The copper/silver efflux protein CusF from Pseudomonadaceae poses a problem of mixed chemistry. At the site considered here, methionines and a tryptophan lie close to basic side chains and an exposed stretch of strand backbone, so an antibody Fv must accommodate nonpolar, charged and hydrogen-bonding groups together. All structures and outcomes described here are computed predictions, and none comes from an experiment.

Target sequence: MNLAHFALATVLLLPTAQAAETATTPAVNQQPTVQTASVTGTVQKLMPEKNRIVIAHGPVPALGWPAMTMGFKATPAQIASLAPGDRIAFEFRSTGMRSTILRIEKR

Starting Fv: VH: QVQLVQSGAEVKKPGSSVKVSCKASGYTFTSYYMHWVRQAPGQGLEWIGVIDPKGDSEAYNQKFKGRATITADKSTSTAYMELSSLRSEDTAVYYCARGPKHYKNNPNDIAVWGQGTLVTVSS VL: QIQLTQSPSSLSASVGDRVTITCSASSSISYVYWYQQKPGKAPKAWIYKTSNLASGVPSRFSGSGSGTDYTLTISSLQPEDFATYYCQQLGEFMSTFGGGTKVEIK

Folding the sequences together gives this model.
Amino acid sequence: MNLAHFALATVLLLPTAQAAETATTPAVNQQPTVQTASVTGTVQKLMPEKNRIVIAHGPVPALGWPAMTMGFKATPAQIASLAPGDRIAFEFRSTGMRSTILRIEKR
Amino acid sequence: QVQLVQSGAEVKKPGSSVKVSCKASGYTFTSYYMHWVRQAPGQGLEWIGVIDPKGDSEAYNQKFKGRATITADKSTSTAYMELSSLRSEDTAVYYCARGPKHYKNNPNDIAVWGQGTLVTVSS
Amino acid sequence: QIQLTQSPSSLSASVGDRVTITCSASSSISYVYWYQQKPGKAPKAWIYKTSNLASGVPSRFSGSGSGTDYTLTISSLQPEDFATYYCQQLGEFMSTFGGGTKVEIK
């Protein structure tokens, strides 16, 4: 959706100022950022049928996250190697609330 | 119109569990986060956690130490919050509230609250 | 994690008075949200994105602020403004509330 009407002067239609920044409209003016971070935590529960691990993790300053308990997508092999109560260090990729474990180690 | 309608009041014994429901209507259920917030008598608002109903991603306030479980059923547009190992200090009104997924730079969406569910935990 | 401190925790004022409520963040934030809650009712969205009034909110209400310091102001207090007001900070998906300010009419 482009609200920009371009001045005539020159051919350059670059505007854009995009979106002039004001527009508007729906809640979504920006796409969520894909970010990678590392943190330590304790396995709270395993959900193999959903390919998820719920982890009580420490703060993640790079993302502005406080310590909290969160579900992370994980492979069957990663899940099979863990038990509730295990202390872990892990790297993950995040887009909004969707987080996927990239690497995980027991401590 | 957007509505969040919660299940009725509950009276529970310490050590038991409670599951509160929140049925959403008037919007696309999977396009917004659903938050849970509680308010003990005479106290302020306390955030419990959030779910993205699309894909069931969830996060929780660590204060609850795994006692809270938030789920969603897309087929009925209903979110749930279950709190286990109840204690007397869990007595509160529990609210669901719809929030936007992308409010960091575009927070124009106004939160919509359910009517609240009183959960009383007493011996 | 951001902490929000509201001040005062309660106040009592006369109809027609100008009332100012503050919300101070432990570190810089971009916006605050305000909610009005009457006894026995769920909170209602009142001001969003610091200064925008929700639909149906009387123009005697205003919000302002930046950085760590934010305010809600009622220019001429009315009896129906008796309520508790909460500020809220929104992170990416997480939420923090202030402790609330109870406004009582003398």

Binder residues carry the prefix H: (heavy chain) or L: (light chain), and unprefixed residues belong to the target. Numbering is sequential along each chain and follows no antibody scheme. Each candidate is made from, and compared with, the template, meaning the best design so far.

In the starting complex, H:Tyr33, H:Val50 and H:Ser57 gather around Met97. H:Glu58 and H:Tyr60 form main-chain hydrogen bonds with Gly71 and Thr69, respectively. CDR-L3 lies against Trp65, Pro66, Met68 and Met70, while CDR-H3 reaches Gln30 and Pro32.

## Candidate 1: H:Ala59Phe

H:Ala59Phe is computed to be unfavorable. The CDR-H2 alanine only grazes Met68, Thr69, Met70 and Met97. Phenylalanine packs against the methionines, normally good partners for an aromatic ring, but the Fv adopts a different pose, suggesting that the original arrangement has no room for it. The template is unchanged.

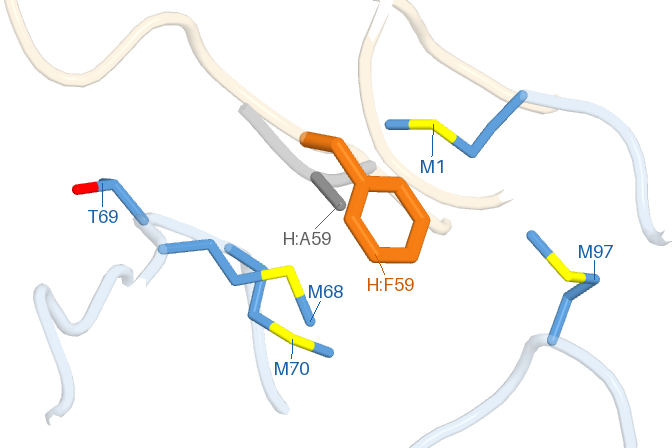
H:Ala59Phe, with the old side chain in gray, the new one in orange and target residues, including Met68, Thr69, Met70 and Met97, in blue. Dashes in these pictures mark polar contacts in a single prediction; the text follows the consensus of the predictions, so the two can differ.

## Candidate 2: L:Met94Asp

L:Met94Asp leaves predicted binding about the same. The CDR-L3 methionine rests on Pro66 and Met68, whereas aspartate makes no lasting contact. The pose shifts and H:Gln62 leaves Ala67, but H:Asp52 meets Met97, and new hydrogen bonds link H:Glu58 to Gly71 and H:Gly66 to Lys45. These gains may offset the lost packing. The mutation is not retained.

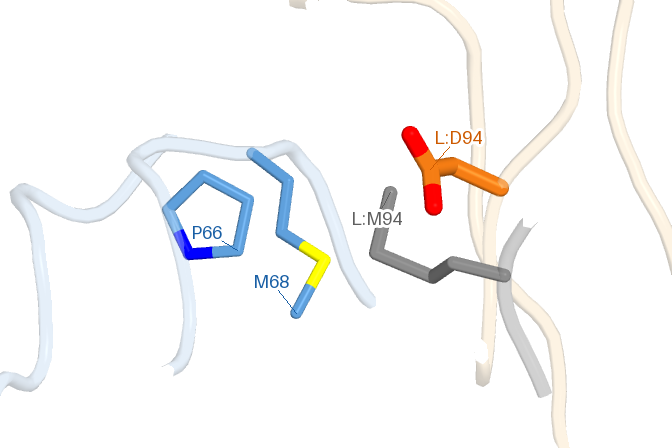
L:Met94Asp beside target Pro66 and Met68.

## Candidate 3: H:Glu58Asp

H:Glu58Asp gives a far poorer predicted binder and is discarded. In CDR-H2, the glutamate forms a salt bridge with Arg52 while its backbone pairs with Gly71. Aspartate keeps that pairing and adds a hydrogen bond to the Gly71 backbone, but loses the salt bridge. Since the charge is the same, the likely cause is reach: aspartate is shorter by one methylene group.

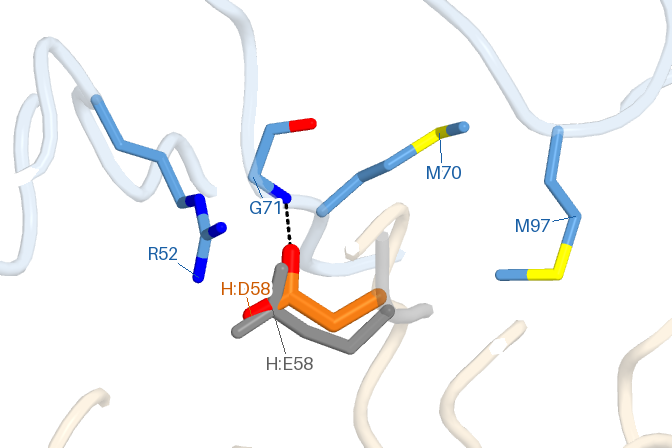
H:Glu58Asp with target Arg52, Met70, Gly71 and Met97.

## Candidate 4: H:Ala59Phe + H:Pro100Arg

The pair H:Ala59Phe + H:Pro100Arg is computed to be strongly unfavorable. The ring again turns light contact into packing with Met68, Met70 and Met97, while neither residue at H:100 in CDR-H3 engages the target steadily. In the shifted pose H:Tyr103 gains Pro32, but L:Phe93 loses Met70 and L:Met94 loses Pro66. The ring may be crowding CDR-L3, although replacing a rigid proline could also disturb CDR-H3. Neither mutation is kept.

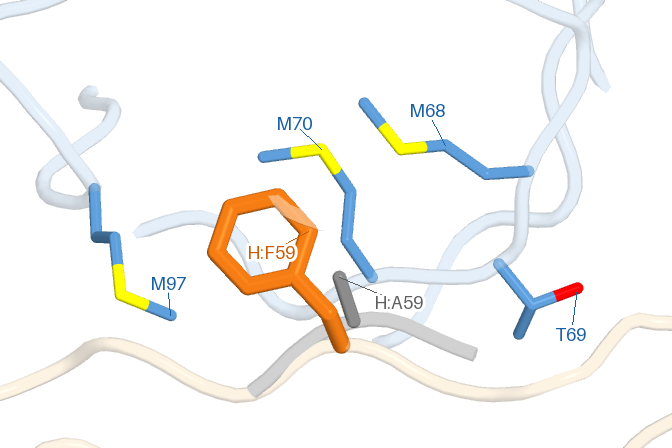
The H:Ala59Phe mutation of this pair, with target Met68, Thr69, Met70 and Met97.

## Candidate 5: H:Asn106Gly

H:Asn106Gly is computed to be roughly neutral. The pose moves somewhat, but neither asparagine nor glycine holds a contact with the target from this CDR-H3 position, which is consistent with the outcome. The starting design remains the template.

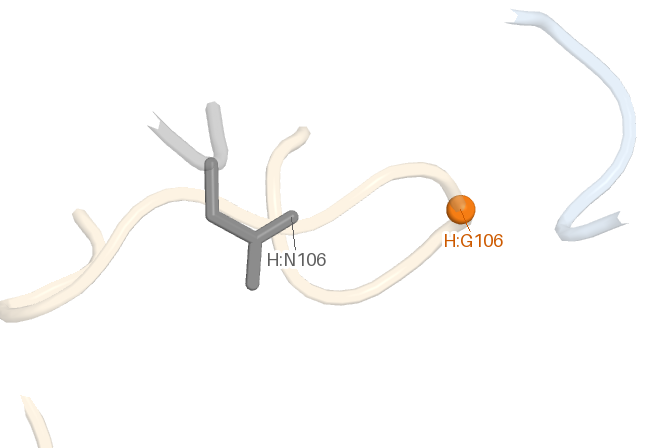
H:Asn106Gly, with the old binder laid onto the new pose and no target residue near enough to draw.

## Candidate 6: H:Asn105Phe

H:Asn105Phe gives a better predicted binder and becomes the template. The CDR-H3 asparagine lies against Gln30, yet phenylalanine has no persistent target partner. The gains appear elsewhere: H:Tyr103 settles against Pro32 and Gly96, and H:Asp52 against Met97. The benefit therefore seems indirect, perhaps arising from a loop conformation that presents H:Tyr103 to the target.

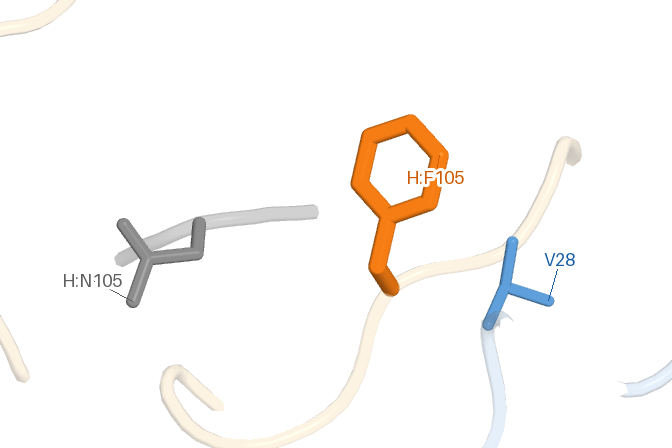
H:Asn105Phe near target Val28, with the old binder superposed on the new pose.

## Candidate 7: H:Glu58Gln

With H:Glu58Gln, the Fv is a poorer predicted binder. Glutamine preserves the backbone pairing with Gly71 but cannot form the salt bridge to Arg52. As the pose shifts, the H:Gly55 backbone hydrogen-bonds to Arg52, while H:Asp52 loses Met97 and H:Tyr103 loses Gly96. Together with the aspartate result, this suggests that H:58 needs both length and negative charge. Glutamate stays.

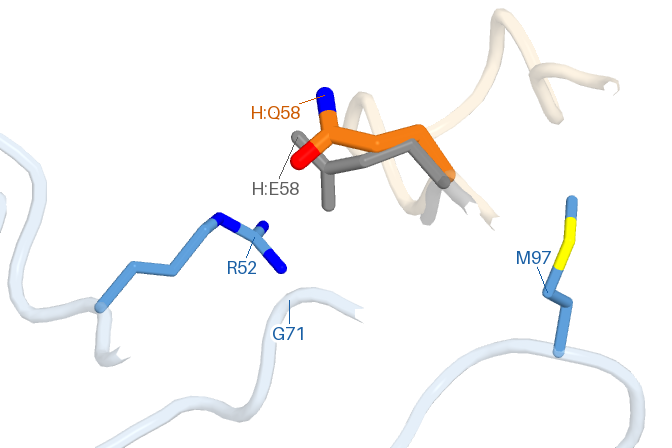
H:Glu58Gln with target Arg52, Gly71 and Met97.

## Candidate 8: L:Glu92Val + L:Met94Tyr

The combination L:Glu92Val + L:Met94Tyr is computed to be favorable, and both CDR-L3 mutations enter the template. L:Glu92 hydrogen-bonds to Trp65, and valine exchanges this for nonpolar contact with the same residue. Tyrosine covers Pro66 and Met68 as methionine does, in a shifted pose. A branched aliphatic group against tryptophan and an aromatic ring against proline are both plausible gains, but their contributions cannot be separated.

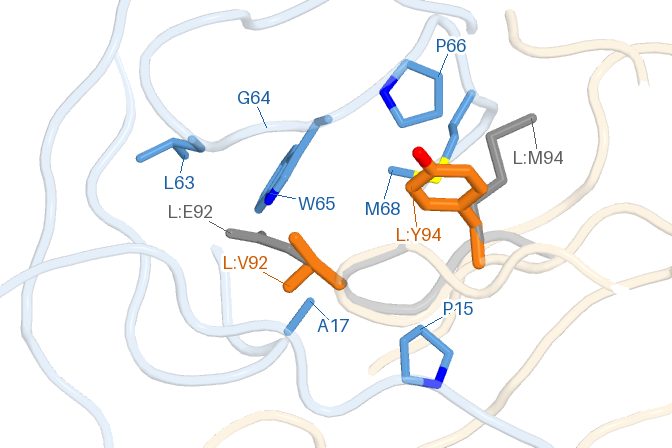
L:Glu92Val + L:Met94Tyr near target Leu63, Gly64, Trp65, Pro66 and Met68, with the old binder laid onto the new pose.

## Candidate 9: H:Ser57Asp

H:Ser57Asp yields a better predicted binder. The CDR-H2 serine contacts Met97. Aspartate keeps that contact, packs against Arg98 and forms salt bridges with both Arg52 and Arg98. The pose adjusts, and L:Tyr94 gains a hydrogen bond to the Gly64 backbone. Charge complementarity is the likely explanation, since adjacent carboxylates at H:57 and H:58 now face the target's arginines. The mutation is carried forward.

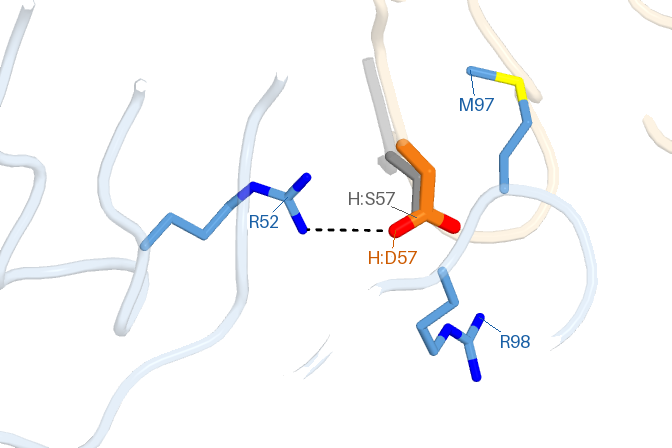
H:Ser57Asp with target Arg52, Met97 and Arg98.

## Candidate 10: H:Phe105Arg

H:Phe105Arg is computed to be unfavorable. In the current template phenylalanine just brushes Gln30, and arginine finds no stable partner. With a shift in pose, H:Tyr103 leaves Pro32 and Gly96, and H:His102 trades Gly96 for Pro32. This supports the inference that phenylalanine helps position the rest of CDR-H3, and the template keeps it.

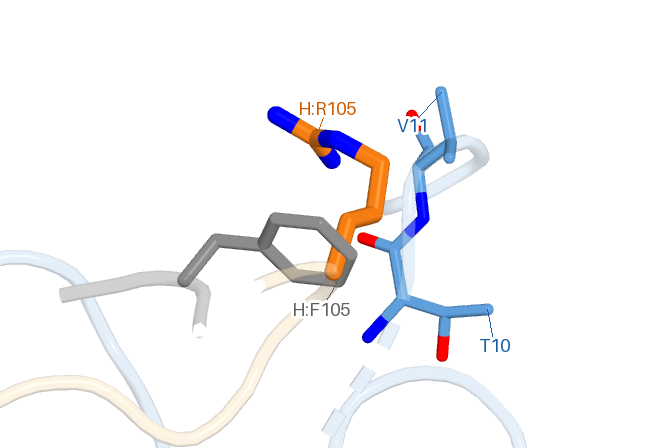
H:Phe105Arg near target Thr10 and Val11, with the old binder superposed on the new pose.

## Candidate 11: H:Asp57Trp

H:Asp57Trp produces a much poorer predicted binder and is not adopted. The indole spreads over Arg52, Phe72, Lys73, Met97, Arg98 and Ser99, but the aspartate's salt bridges disappear. The shifted pose also breaks the H:Glu58 bridge to Arg52, the H:Gly66 hydrogen bond to Gln44 and the H:His102 contact with Gly96. H:Gly55 gains a backbone hydrogen bond to Arg52 and L:Phe93 reaches Gly96, yet broader contact apparently cannot replace the ion pairs.

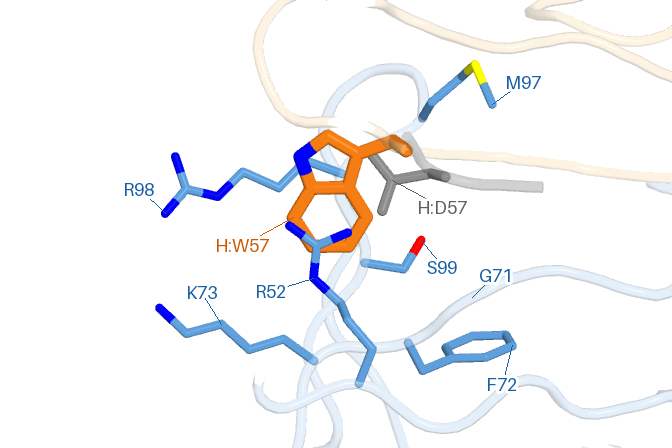
H:Asp57Trp among target Arg52, Phe72, Lys73, Met97, Arg98 and Ser99.

## Candidate 12: H:Ala59Phe

On the current template, H:Ala59Phe is computed to be strongly unfavorable. Alanine now sits against Met70. The variant cannot be placed on the target with confidence, so its contacts offer no explanation, although a lack of space would agree with both earlier candidates carrying this mutation. Alanine is retained.

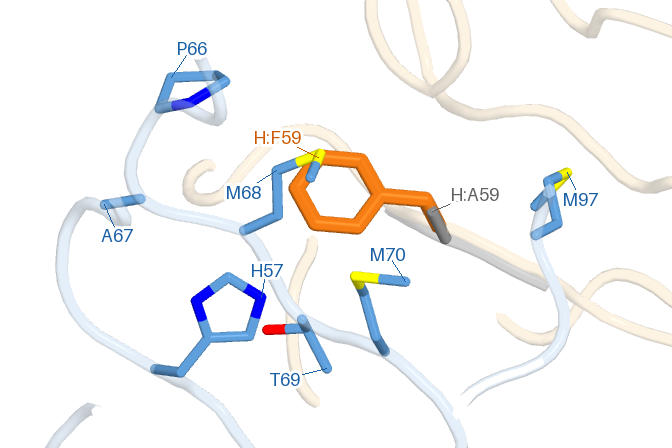
H:Ala59Phe, with the variant laid onto the template's pose near target residues including Met68, Thr69, Met70 and Met97.

## Candidate 13: H:Tyr33Phe + H:His102Trp

Together, H:Tyr33Phe + H:His102Trp make a poorer predicted binder. The CDR-H1 ring at H:33 still meets Met97 without its hydroxyl. In CDR-H3, histidine contacts Gly96, whereas the larger tryptophan has no consistent contact in the shifted pose. That is the more visible loss, but neither mutation is tested alone and either could be responsible. Both are set aside.

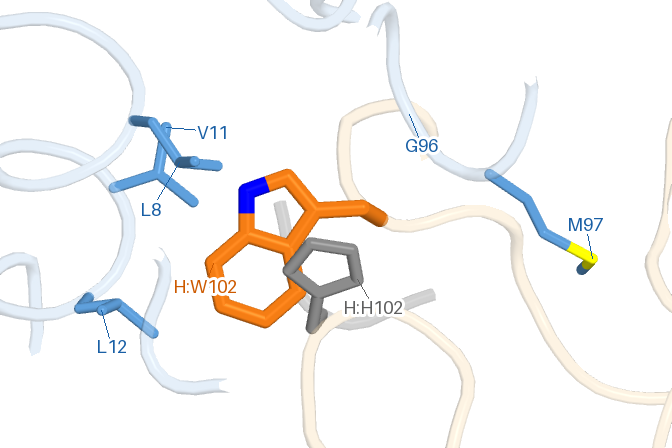
The H:His102Trp mutation of this pair, with target Leu8, Val11, Leu12, Gly96 and Met97.

## Candidate 14: H:Lys104Ser

H:Lys104Ser is computed to be unfavorable and is dropped. The CDR-H3 lysine has only a marginal contact with Gln30, and serine has none that persists. The pose shifts, however, with H:His102 losing Gly96 and H:Tyr103 losing both Pro32 and Gly96. The cost probably comes through these neighbors.

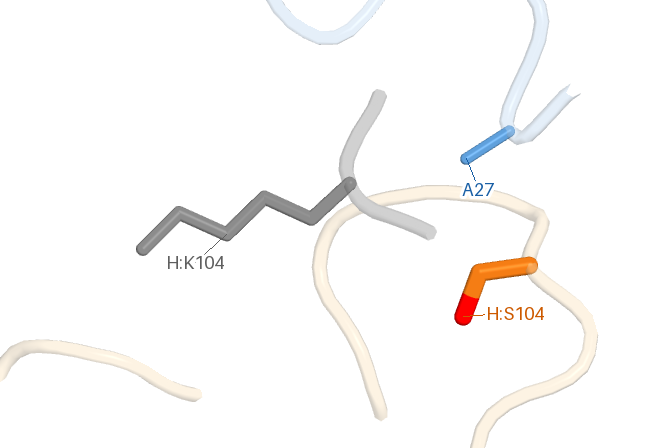
H:Lys104Ser near target Ala27, with the old binder laid onto the new pose.

## Candidate 15: H:Asp57Phe

The H:Asp57Phe variant is a far poorer predicted binder. The salt bridges from this position to Arg52 and Arg98 are gone, and the ring lies against Met70 and Met97 in a different pose. Phenylalanine finds nonpolar partners, but seemingly at the expense of the arrangement that aspartate supports. The template stands.

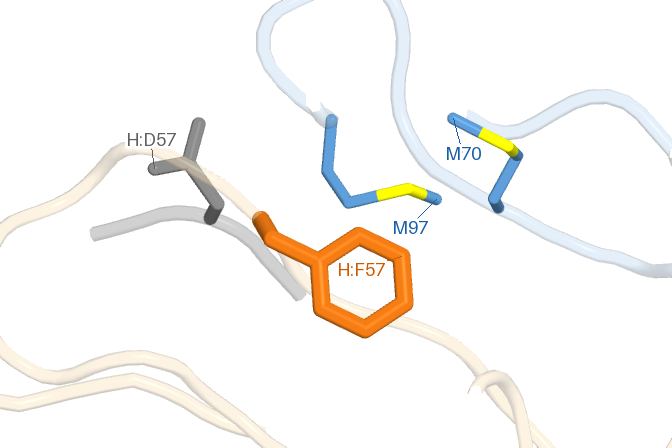
H:Asp57Phe with target Met70 and Met97, the old binder being superposed on the new pose.

## Candidate 16: H:Asp57Tyr

H:Asp57Tyr is computed to be highly unfavorable. Tyrosine lies against Arg52, Met97 and Arg98 but offers no negative charge. As with tryptophan, the pose shifts, H:Glu58 loses its bridge to Arg52, H:Gly66 loses Gln44 and H:His102 loses Gly96. Aromatic rings can pair well with arginine, but all three tried here point to a preference for the compact carboxylate, which is kept.

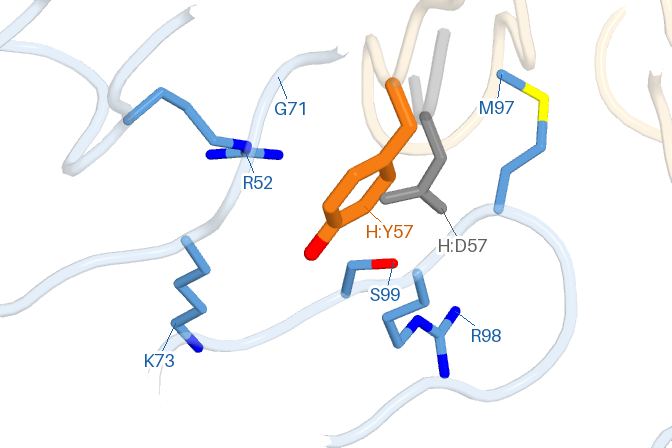
H:Asp57Tyr with target Arg52, Gly71, Lys73, Met97, Arg98 and Ser99.

## Candidate 17: H:Lys104Phe

H:Lys104Phe results in a poorer predicted binder, so lysine remains. Its glancing contact with Gln30 is lost, and phenylalanine establishes no steady replacement. The pose shifts, again separating H:His102 from Gly96 and H:Tyr103 from Pro32 and Gly96. Because a small polar residue and a large nonpolar one cause the same losses, lysine may support the loop's placement, though the contacts do not show how.

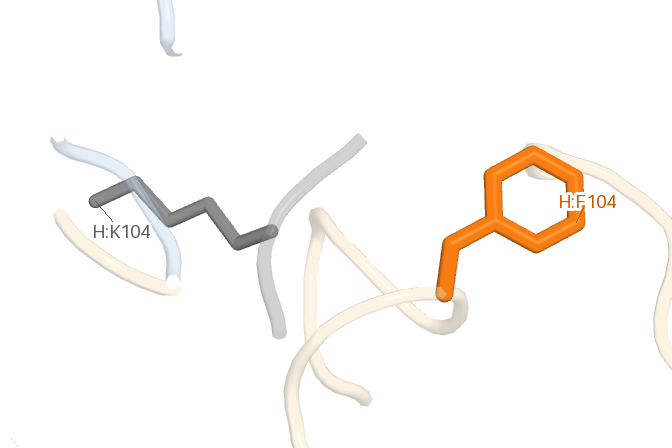
H:Lys104Phe, with the old binder laid onto the new pose and no target residue close enough to appear.

## The resulting design and the preferences of the site

The best design overall is candidate 9, which carries H:Ser57Asp + H:Asn105Phe + L:Glu92Val + L:Met94Tyr. It is a far better predicted binder than the starting Fv, and its interface is modelled with confidence.

Final Fv: VH: QVQLVQSGAEVKKPGSSVKVSCKASGYTFTSYYMHWVRQAPGQGLEWIGVIDPKGDDEAYNQKFKGRATITADKSTSTAYMELSSLRSEDTAVYYCARGPKHYKFNPNDIAVWGQGTLVTVSS VL: QIQLTQSPSSLSASVGDRVTITCSASSSISYVYWYQQKPGKAPKAWIYKTSNLASGVPSRFSGSGSGTDYTLTISSLQPEDFATYYCQQLGVFYSTFGGGTKVEIK

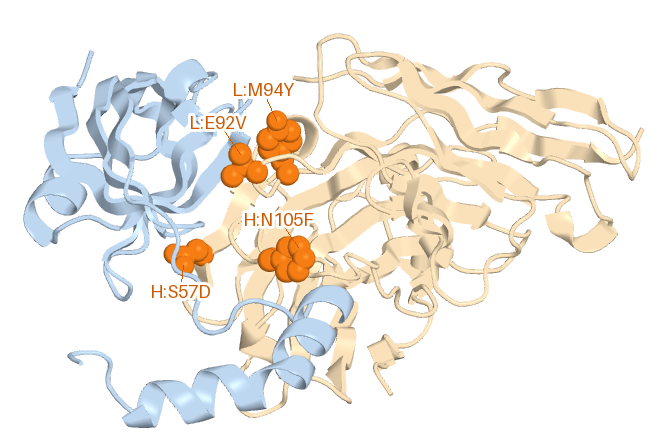
The whole final complex, with the target in pale blue, the binder in pale orange and side chains that differ from the start as orange spheres.

The predictions favor an acidic CDR-H2 facing the target's arginines: aspartate at H:57 to bridge Arg52 and Arg98, and the longer glutamate at H:58 to reach Arg52. Alongside these, H:Glu58 and H:Tyr60 pair with the target strand through their backbones, and framework H:Gln62 hydrogen-bonds to the main chain of His57 and Met68. H:59, next to Met70, fares better as a small alanine than as phenylalanine.

Nonpolar packing supplies much of the remaining interface. H:Tyr33 and H:Val50 flank Met97, and L:Phe93 spans Trp65, Met68, Met70 and Met97, although none of these binder positions is varied alone. Valine at L:92 and tyrosine at L:94 are favored as a pair against Trp65, Pro66 and Met68. In CDR-H3, the predictions prefer H:Lys104 and H:Phe105, which make little contact themselves but appear to hold H:His102 and H:Tyr103 against the target.

The changes to avoid, on these predictions, are aromatic residues at H:57, shortening or neutralizing H:Glu58, a bulky ring at H:59, and replacing CDR-H3 residues on the assumption that little direct contact means little effect.